# A nanobody against 7,8-dihydroneopterin aldolase

A glutamate juts from a helix of bacterial 7,8-dihydroneopterin aldolase, an enzyme of folate synthesis. It marks the middle of the site considered here, with a loop to one side and a strand to the other.

Target sequence: MDKILMKGMQFYGYHGVLQEEQILGQPFIIDIELYLPLSGAGINDSIDQTVHYGMVYEDVKAIVETRRFDLIEALAETIATEVLLNYPIVEEIKVQIQKPQAPVKGIFSYMGVEITRKR

Starting nanobody: QVQLQESGGGLVQPGGSLRLSCAASGSVSSFTASGWYRQPPGKQREWVATIYGSGKTDYADSVKGRFAISRDNAKNTVYLQMNDLKPEDTAVYYCNATEGGVISWGQGTQVTVSS

Predicted starting complex, target first:
């Protein structure tokens, strides 16, 4: 199935179980794949047959920047639910959340979660 | 896919209480998340509350301290206890649940808070 890619979206948020995460915050990198048929929009050059990813970006930004979750799994679940709700043409969404500054002693690029949800 | 049916809506005076129920066709203990959204007149559907598989709960700021989400695994039902209701809480209330990566919605129940 065709998909729209929204990769590397960075937001500042206060998600986490540790008090320092909740007070100081950290960057979160969000990747989203929106699965829907794209042939209609491509054939007819019509935005009405696809999704406006600028609007999806703003919806995701609002969730990440205004809500607080203890677990990034819960953040991912919320993003998936609300994007599928607000964009009925989307059949399936993959959400990946990366914490490059996760408070884990060690050397890594990021810790994260990836979920897939469908209507 | 789980089937969900809301009940318990109605007309209530400001300051009153209602308890919404969301009956599930499957086991609520298998949900990764379930919760409530509402659609006020002329507005988009907005998030109200979520209960996760762990039992942890989360609430929109507008309802914190007034609303309580819970579940009863034996009855396969998710509840929304709504206290100190305000006219702004008037909406169609929808429950949802996620099971096996699939998100399901109920058909909604009307709550009207009339001053």
């Amino acid at each position: 199935m065709d998909k729209i890619l929204m990769k590397g979206m960075q937001f500042y948020g206060y998600h986490g179980v540790l008090q320092e995460e909740q007070i100081l915050g950290q960057p979160f990198i969000i990747d989203i794949e929106l699965y829907l048929p794209l042939s209609g929009a491509g054939i007819n050059d019509s935005i009405d047959q696809t999704v406006h990813y600028g609007m999806v970006y703003e919806d995701v930004k609002a969730i990440v920047e205004t809500r607080r979750f203890d677990l990034i799994e819960a953040l991912a679940e919320t993003i998936a639910t609300e994007v599928l709700l607000n964009y009925p043409i989307v059949e399936e969404i993959k959400v990946q959340i990366q914490k490059p500054q996760a408070p884990v002693k060690g050397i890594f690029s990021y810790m994260g979660v990836e979920i897939t949800r469908k209507r | 896919q789980v089937q969900l049916q809301e009940s318990g809506g109605g007309l209530v005076q400001p300051g009153g209480s209602l308890r919404l129920s969301c009956a599930a066709s499957g086991s609520v203990s298998s949900f990764t998340a379930s919760g409530w959204y509402r659609q006020p007149p002329g507005k988009q559907r907005e998030w109200v509350a979520t209960i996760y598989g762990s039992g942890k709960t989360d609430y929109a700021d507008s309802v914190k301290g007034r609303f309580a989400i819970s579940r009863d695994n034996a009855k396969n039902t998710v509840y929304l206890q709504m206290n100190d209701l305000k006219p702004e809480d008037t909406a169609v209330y929808y429950c949802n649940a996620t099971e096996g990566g699939v998100i399901s919605w109920g058909q909604g129940t009307q709550v009207t808070v009339s001053s």

All structures and outcomes here come from computation, and none has been measured in an experiment. Residues are numbered sequentially along each chain, without an antibody numbering scheme.

That glutamate is the target's Glu77, and the binder's Ala33 and Thr98 start out against it. Farther along the helix, the binder's framework residues Tyr37, Arg45 and Trp105 cover the target's Thr81, Glu82 and Leu85. The binder's CDR2 loop reaches the target's Asp70 and Ala74, while CDR3 lies along the strand bearing Arg117 and Lys118.

Each round makes substitutions in the working design, the best one so far, beginning with this nanobody.

## CDR2 and the near end of the helix

Round 1. What happens with Y52R/G101E, in CDR2 and CDR3?

Prediction: The variant binds worse than the starting nanobody. The binder's Arg52 rests on the target's Ala74 as the tyrosine did, and Glu101 keeps the glycine's backbone hydrogen bond to the target's Lys118. Elsewhere, the binder's Ala33 and Thr98 stop packing against the target's Glu77 and Arg117, respectively. The new charges find no salt-bridge partners, though neither can be blamed alone.

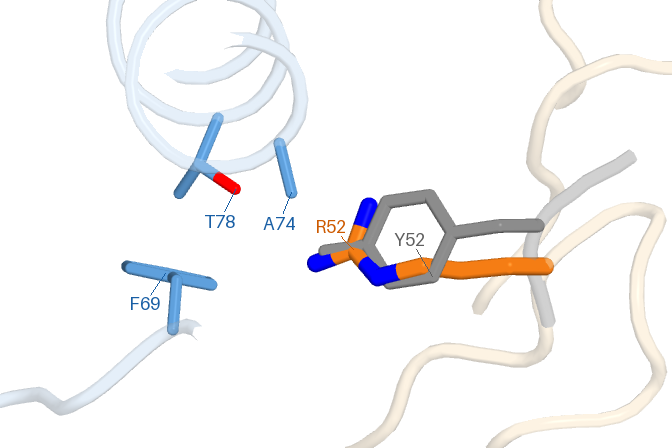
Y52R is shown with the old side chain in gray, the new one in orange and the target's Phe69, Ala74 and Thr78 in blue. Each close-up shows one of several predicted models, with close polar atoms joined by dashes; only those that persist from model to model count as bonds in the text.

Round 2. How does Y52W fare?

Prediction: It boosts binding, and Trp52 enters the working design. Where tyrosine lay against only the target's Ala74, tryptophan also reaches Phe69 and Glu77. Its larger ring system probably suits this spot because it spans the loop and the helix, burying more surface.

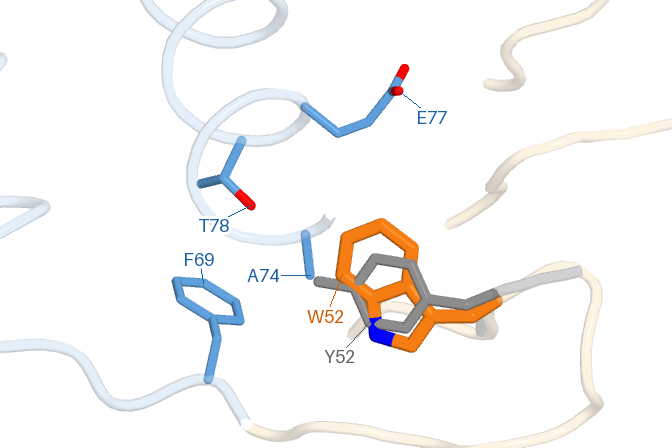
Y52W appears beside the target's Phe69, Ala74, Glu77 and Thr78.

Round 3. What does A33R/K56H, in CDR1 and CDR2, do?

Prediction: It comes out far behind the working design. Beforehand, the binder's Ala33 just grazes the target's Glu77, and its Lys56 forms a salt bridge with the target's Asp70. The variant cannot be placed reliably, so its contacts are unknown. Arginine may crowd the helix, and a mostly neutral histidine would be a weaker partner for aspartate.

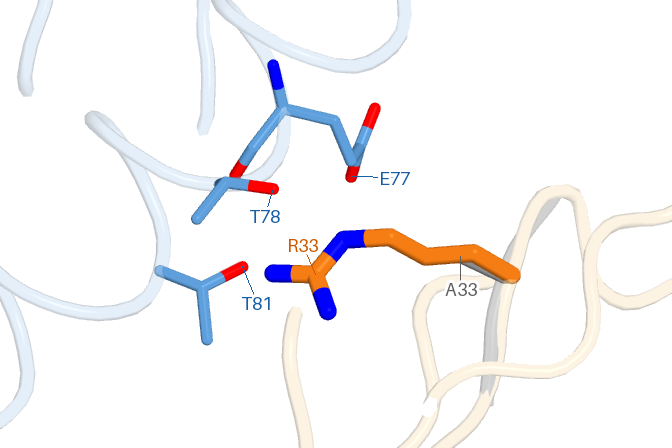
A33R, with the variant laid onto the earlier design's pose, is shown near the target's Glu77, Thr78 and Thr81.

Round 4. Does W52V/D58W, both in CDR2, help or hurt?

Prediction: Binding is greatly diminished, and no dependable arrangement of the complex emerges. Valine is probably too short to reproduce tryptophan's reach across the target's Phe69, Ala74 and Glu77. The binder's Asp58 only brushes that phenylalanine, and a bulky replacement could add trouble of its own.

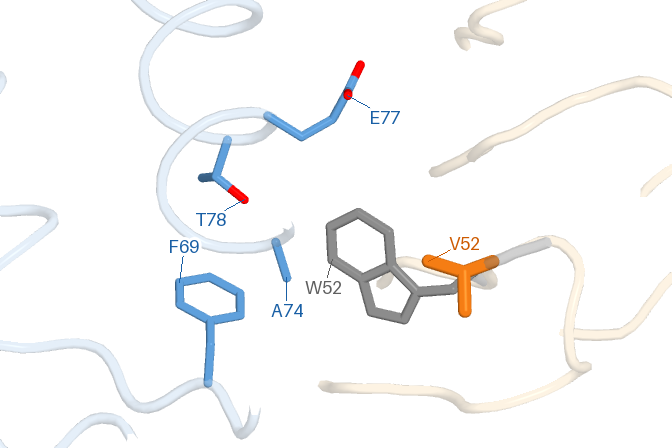
W52V is drawn with the target's Phe69, Ala74, Glu77 and Thr78.

## CDR3, CDR1 and the target's strand

Round 5. What follows from T98D/V102I in CDR3?

Prediction: The variant binds better, and both substitutions join Trp52 in the working design. The binder's Thr98 hydrogen-bonded to the target's Glu77. Asp98 gives up that bond but still lies against the glutamate, and it gains a salt bridge to the target's Arg117. Ile102 leans on the target's Lys118 as valine did, while the binder's Lys56 loses its packing against the target's Asp70 but keeps the salt bridge.

The new charge pair plausibly outweighs the repulsion between neighboring acids. The larger isoleucine may also contribute, so the credit stays with the pair.

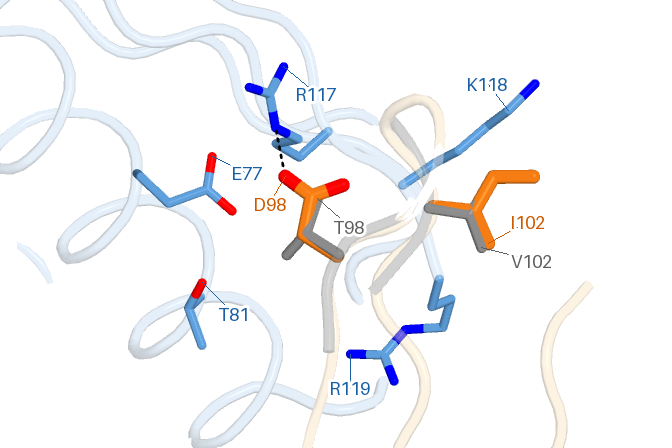
T98D/V102I is shown among the target's Glu77, Thr81, Arg117, Lys118 and Arg119.

Round 6. What is the effect of G101D in the same loop?

Prediction: It diminishes binding. The backbone hydrogen bond to the target's Lys118 survives, and the binder's Gly100 gains one to the target's Arg117, but Asp98 no longer nestles against the target's Glu77. Glycine allows backbone shapes that other residues resist, so replacing it may reshape the loop.

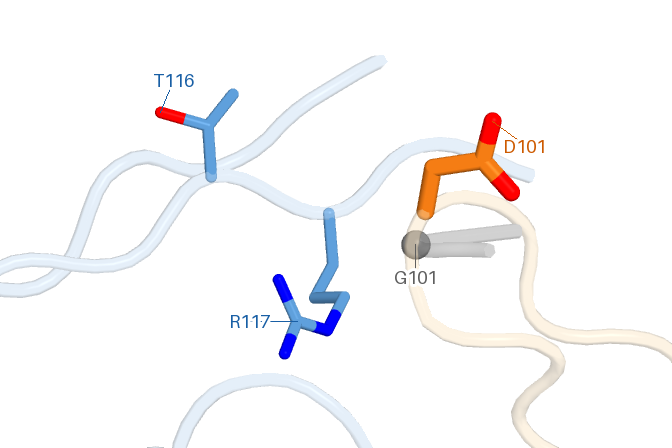
G101D appears next to the target's Thr116 and Arg117.

Round 7. How does T32V, in CDR1, compare?

Prediction: It comes out behind. Threonine only skimmed the target's Glu77 and Arg117, whereas valine presses on Glu77, and the binder's Asp98 loses its own packing there. The binder's Ile103 also gains contact with the target's Ala80 and Leu84. These contacts do not clearly explain the result, although a nonpolar group against a carboxylate may be costly.

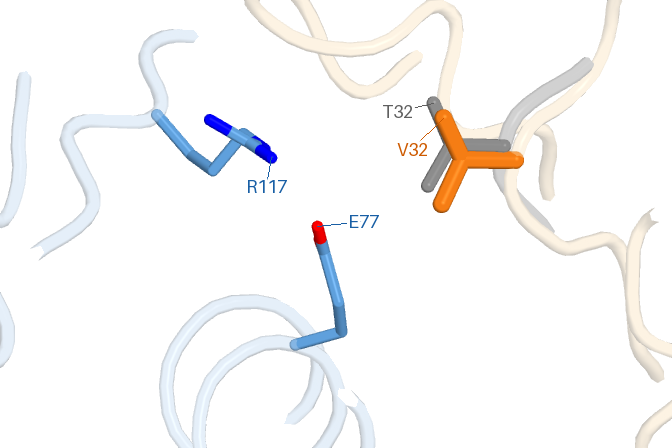
T32V is shown with the target's Glu77 and Arg117.

Round 8. What becomes of the complex with G101F/I103A?

Prediction: The nanobody binds far worse and sits differently on the target. In the working design, both positions make backbone hydrogen bonds with the target's Lys118, and Ile103 fits against the target's Thr81 and Arg117. Now Phe101 meets the target's Pro103 and Val104, while Ala103 scarcely reaches the target's Val17 and Leu18. Losing a hydrophobic anchor, adding bulk at the glycine, or both may undo the original pairing.

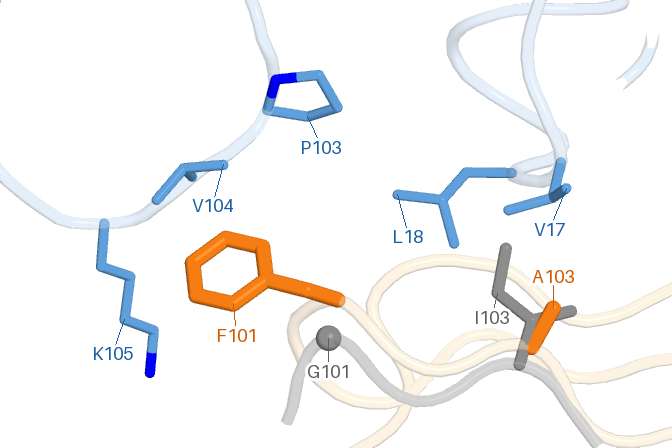
G101F/I103A, with the old binder laid onto the new pose, is shown by the target's Val17, Leu18, Pro103, Val104 and Lys105.

Round 9. And what about I102A/I103D?

Prediction: This pair falls far behind, with no trustworthy placement on the target. The two isoleucines had covered the target's Lys118, Thr81 and Arg117. Lysine and arginine have long hydrocarbon stems that suit nonpolar neighbors. Alanine offers them little surface, and aspartate would probably be costly to bury.

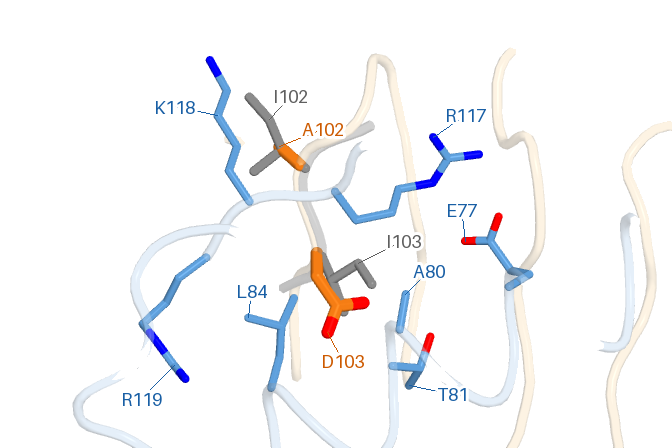
I102A/I103D is drawn with target residues including Thr81, Leu84, Arg117 and Lys118.

## Either side of the target's Glu77

Round 10. What does W52Y do in the present working design?

Prediction: Restoring tyrosine diminishes binding. The ring keeps the target's Ala74 but loses Phe69 and Glu77, and new packing of the binder's Asp98 against the target's Arg117 apparently does not compensate. This mirrors round 2 and again points to the value of the broader ring.

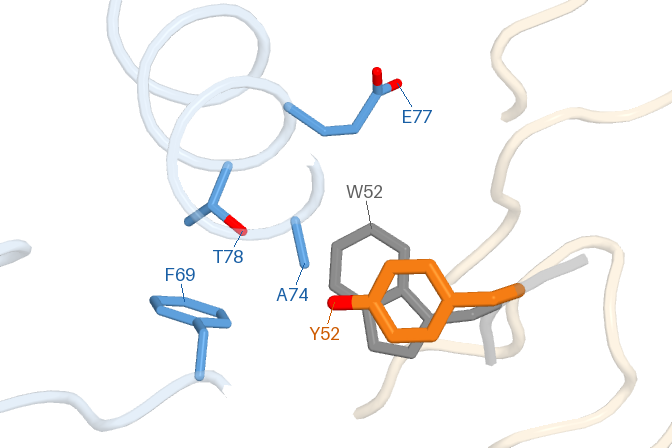
W52Y appears with the target's Phe69, Ala74, Glu77 and Thr78.

Round 11. How does CDR3 respond to D98E/I103L?

Prediction: The variant binds far worse. Glu98 retains the salt bridge to the target's Arg117 and now lies against that residue, but it stops packing against the target's Glu77 while staying near its charge. Leu103 keeps the target's Thr81 and the backbone bond to Lys118, trading Arg117 for Leu84. The binder's Lys56 also regains packing against the target's Asp70.

Such modest shifts hardly account for so large a loss. Side-chain length or branching may matter closely at one or both positions.

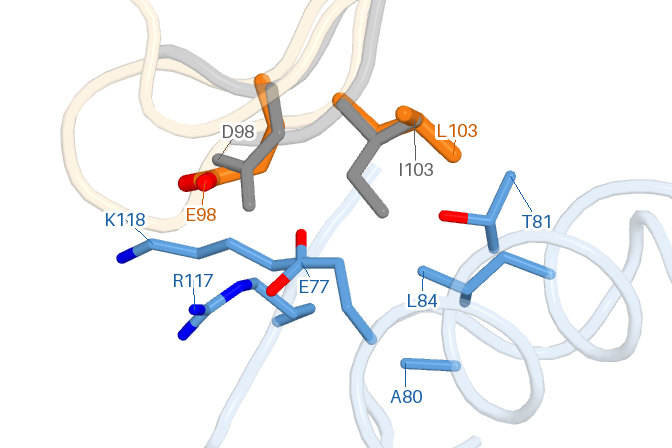
D98E/I103L is shown among the target's Glu77, Ala80, Thr81, Leu84, Arg117 and Lys118.

Round 12. Where does I102L/I103D land?

Prediction: It comes out far behind, and its position on the target is uncertain. Leucine should preserve a nonpolar partner for the target's Lys118, yet the result resembles round 9. Suspicion falls on the shared Asp103, which puts a charge where isoleucine met the target's Thr81 and Arg117, although I103D is not tested alone.

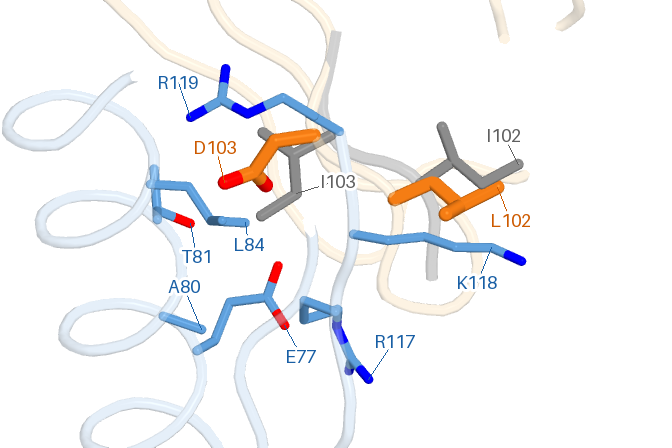
I102L/I103D, with the variant laid onto the earlier design's pose, is shown near target residues including Thr81, Arg117 and Lys118.

Round 13. What results from W52R/D98I?

Prediction: Binding drops sharply, and the model settles on no credible complex. The pair removes both the ring that spans the target's Phe69, Ala74 and Glu77 and the acid that pairs with its Arg117. Either loss could matter, and any attraction between the new arginine and the target's acids seems insufficient.

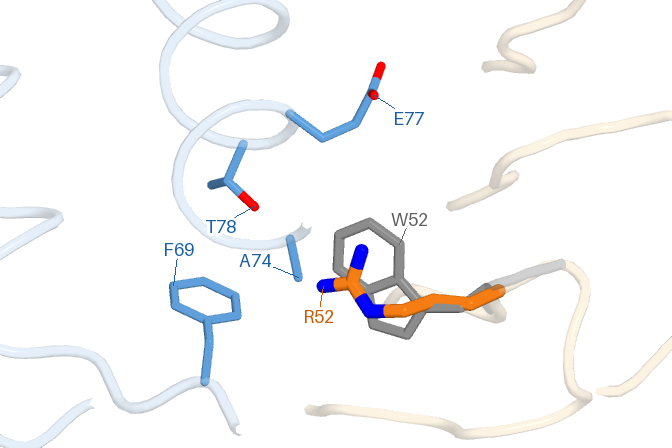
W52R is drawn beside the target's Phe69, Ala74, Glu77 and Thr78.

## Around the rim of the contact patch

Round 14. What does N96S, at the base of CDR3, change?

Prediction: Binding is about the same, and the working design keeps Asn96. Both side chains make only glancing contact with the target's Thr81. The binder's Ile103 and Trp105 pick up the target's Leu84, and that tryptophan exchanges the target's Thr81 for Arg119, with no evident net benefit.

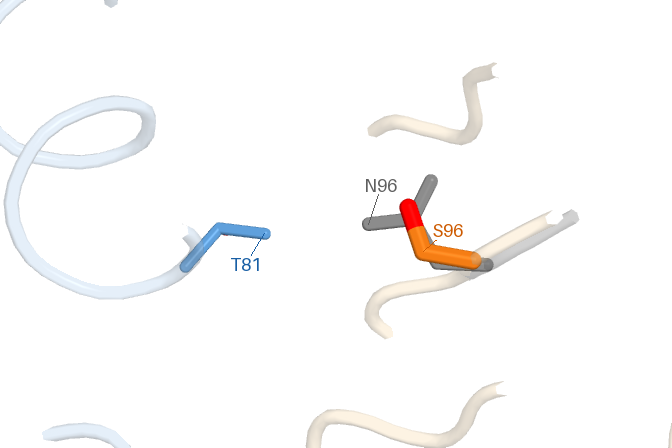
N96S is shown next to the target's Thr81.

Round 15. How does G101V/I102V perform?

Prediction: It binds worse. Val101 keeps the backbone bond to the target's Lys118, and Val102 still rests on that lysine. As in round 6, the binder's Gly100 gains a hydrogen bond to the target's Arg117 while Asp98 loses packing against the target's Glu77. The repeated pattern suggests that replacing glycine shifts the loop, though shortening residue 102 may share the blame.

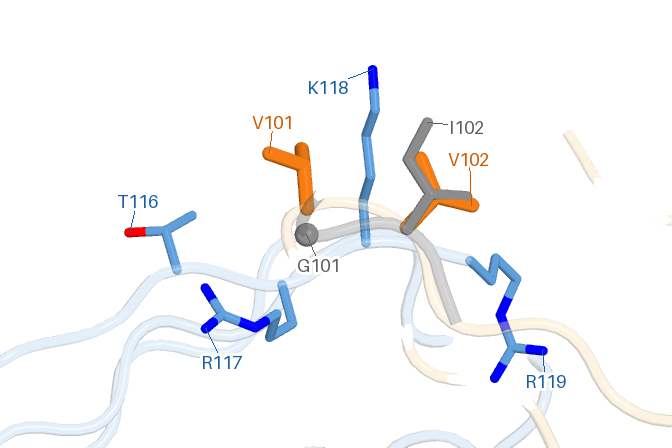
G101V/I102V appears along the target's Thr116, Arg117, Lys118 and Arg119.

Round 16. Does T32E/K56Y help or hurt?

Prediction: It diminishes binding. Glu32 finds no steady partner where threonine lightly met the target's Glu77 and Arg117. Tyr56 lies against the target's Asp70 and hydrogen-bonds to it, replacing the salt bridge. The binder's Trp52 and Ile103 also lose the target's Phe69 and Thr81, respectively. The cost could lie in the missing charge pair, the added acid or the looser packing.

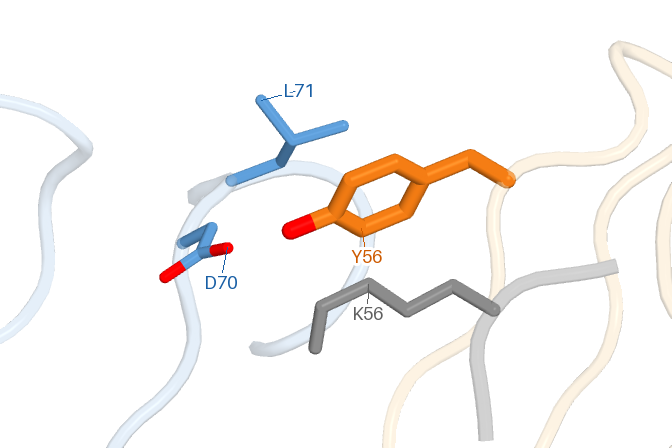
K56Y is shown with the target's Asp70 and Leu71.

Round 17. What comes of D58E in CDR2?

Prediction: It comes out about level, so Asp58 stays. The longer glutamate settles against the target's Phe69, which aspartate hardly reached. An acid probably gains little from lying beside an aromatic ring.

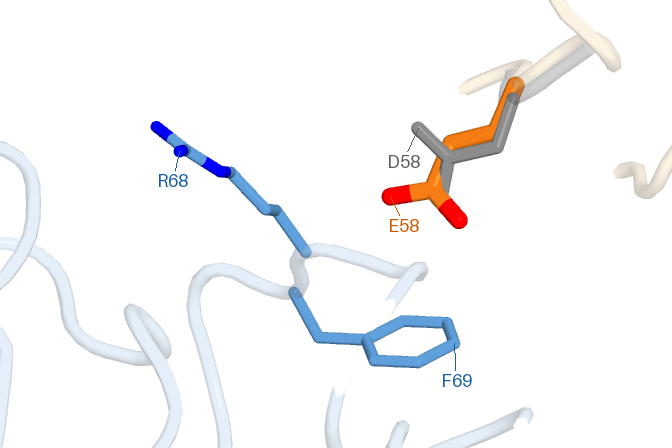
D58E is drawn near the target's Arg68 and Phe69.

## The whole interface

The best design carries Y52W/T98D/V102I and is predicted to bind far better than the starting nanobody, with a confidently modelled interface.

Final sequence: QVQLQESGGGLVQPGGSLRLSCAASGSVSSFTASGWYRQPPGKQREWVATIWGSGKTDYADSVKGRFAISRDNAKNTVYLQMNDLKPEDTAVYYCNADEGGIISWGQGTQVTVSS

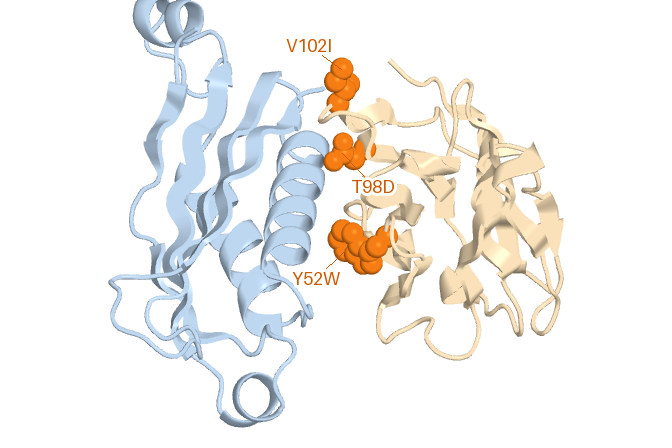
The final complex shows the target in pale blue and the binder in pale orange, with the side chains of Y52W/T98D/V102I as orange spheres.

What does this target want from a binder? The predictions favor a broad aromatic side chain at binder position 52, where tryptophan covers the target's Phe69, Ala74 and Glu77. That is the only gain traced to a single substitution. In CDR3 they favor Asp98 together with Ile102: a short acid for the target's Arg117 and a nonpolar side chain for its Lys118.

They also favor keeping the binder's Gly101 and Ile103, whose backbones pair with the target's strand, and probably a positive Lys56 opposite the target's Asp70. The evidence for positions 56 and 103 comes only from paired substitutions. The binder's Tyr37, Arg45 and Trp105 cover the helix and its Trp47 meets the target's Arg67, but alternatives there are untested.

The predictions argue against a side chain at binder position 101, a smaller residue at 52 and valine at 32. Less directly, they warn against shrinking or charging 103, adding bulk at 33, and assuming that similar residues can stand in at 98 and 103 together. Mild substitutions at 58 and 96 are tolerated but bring no predicted gain.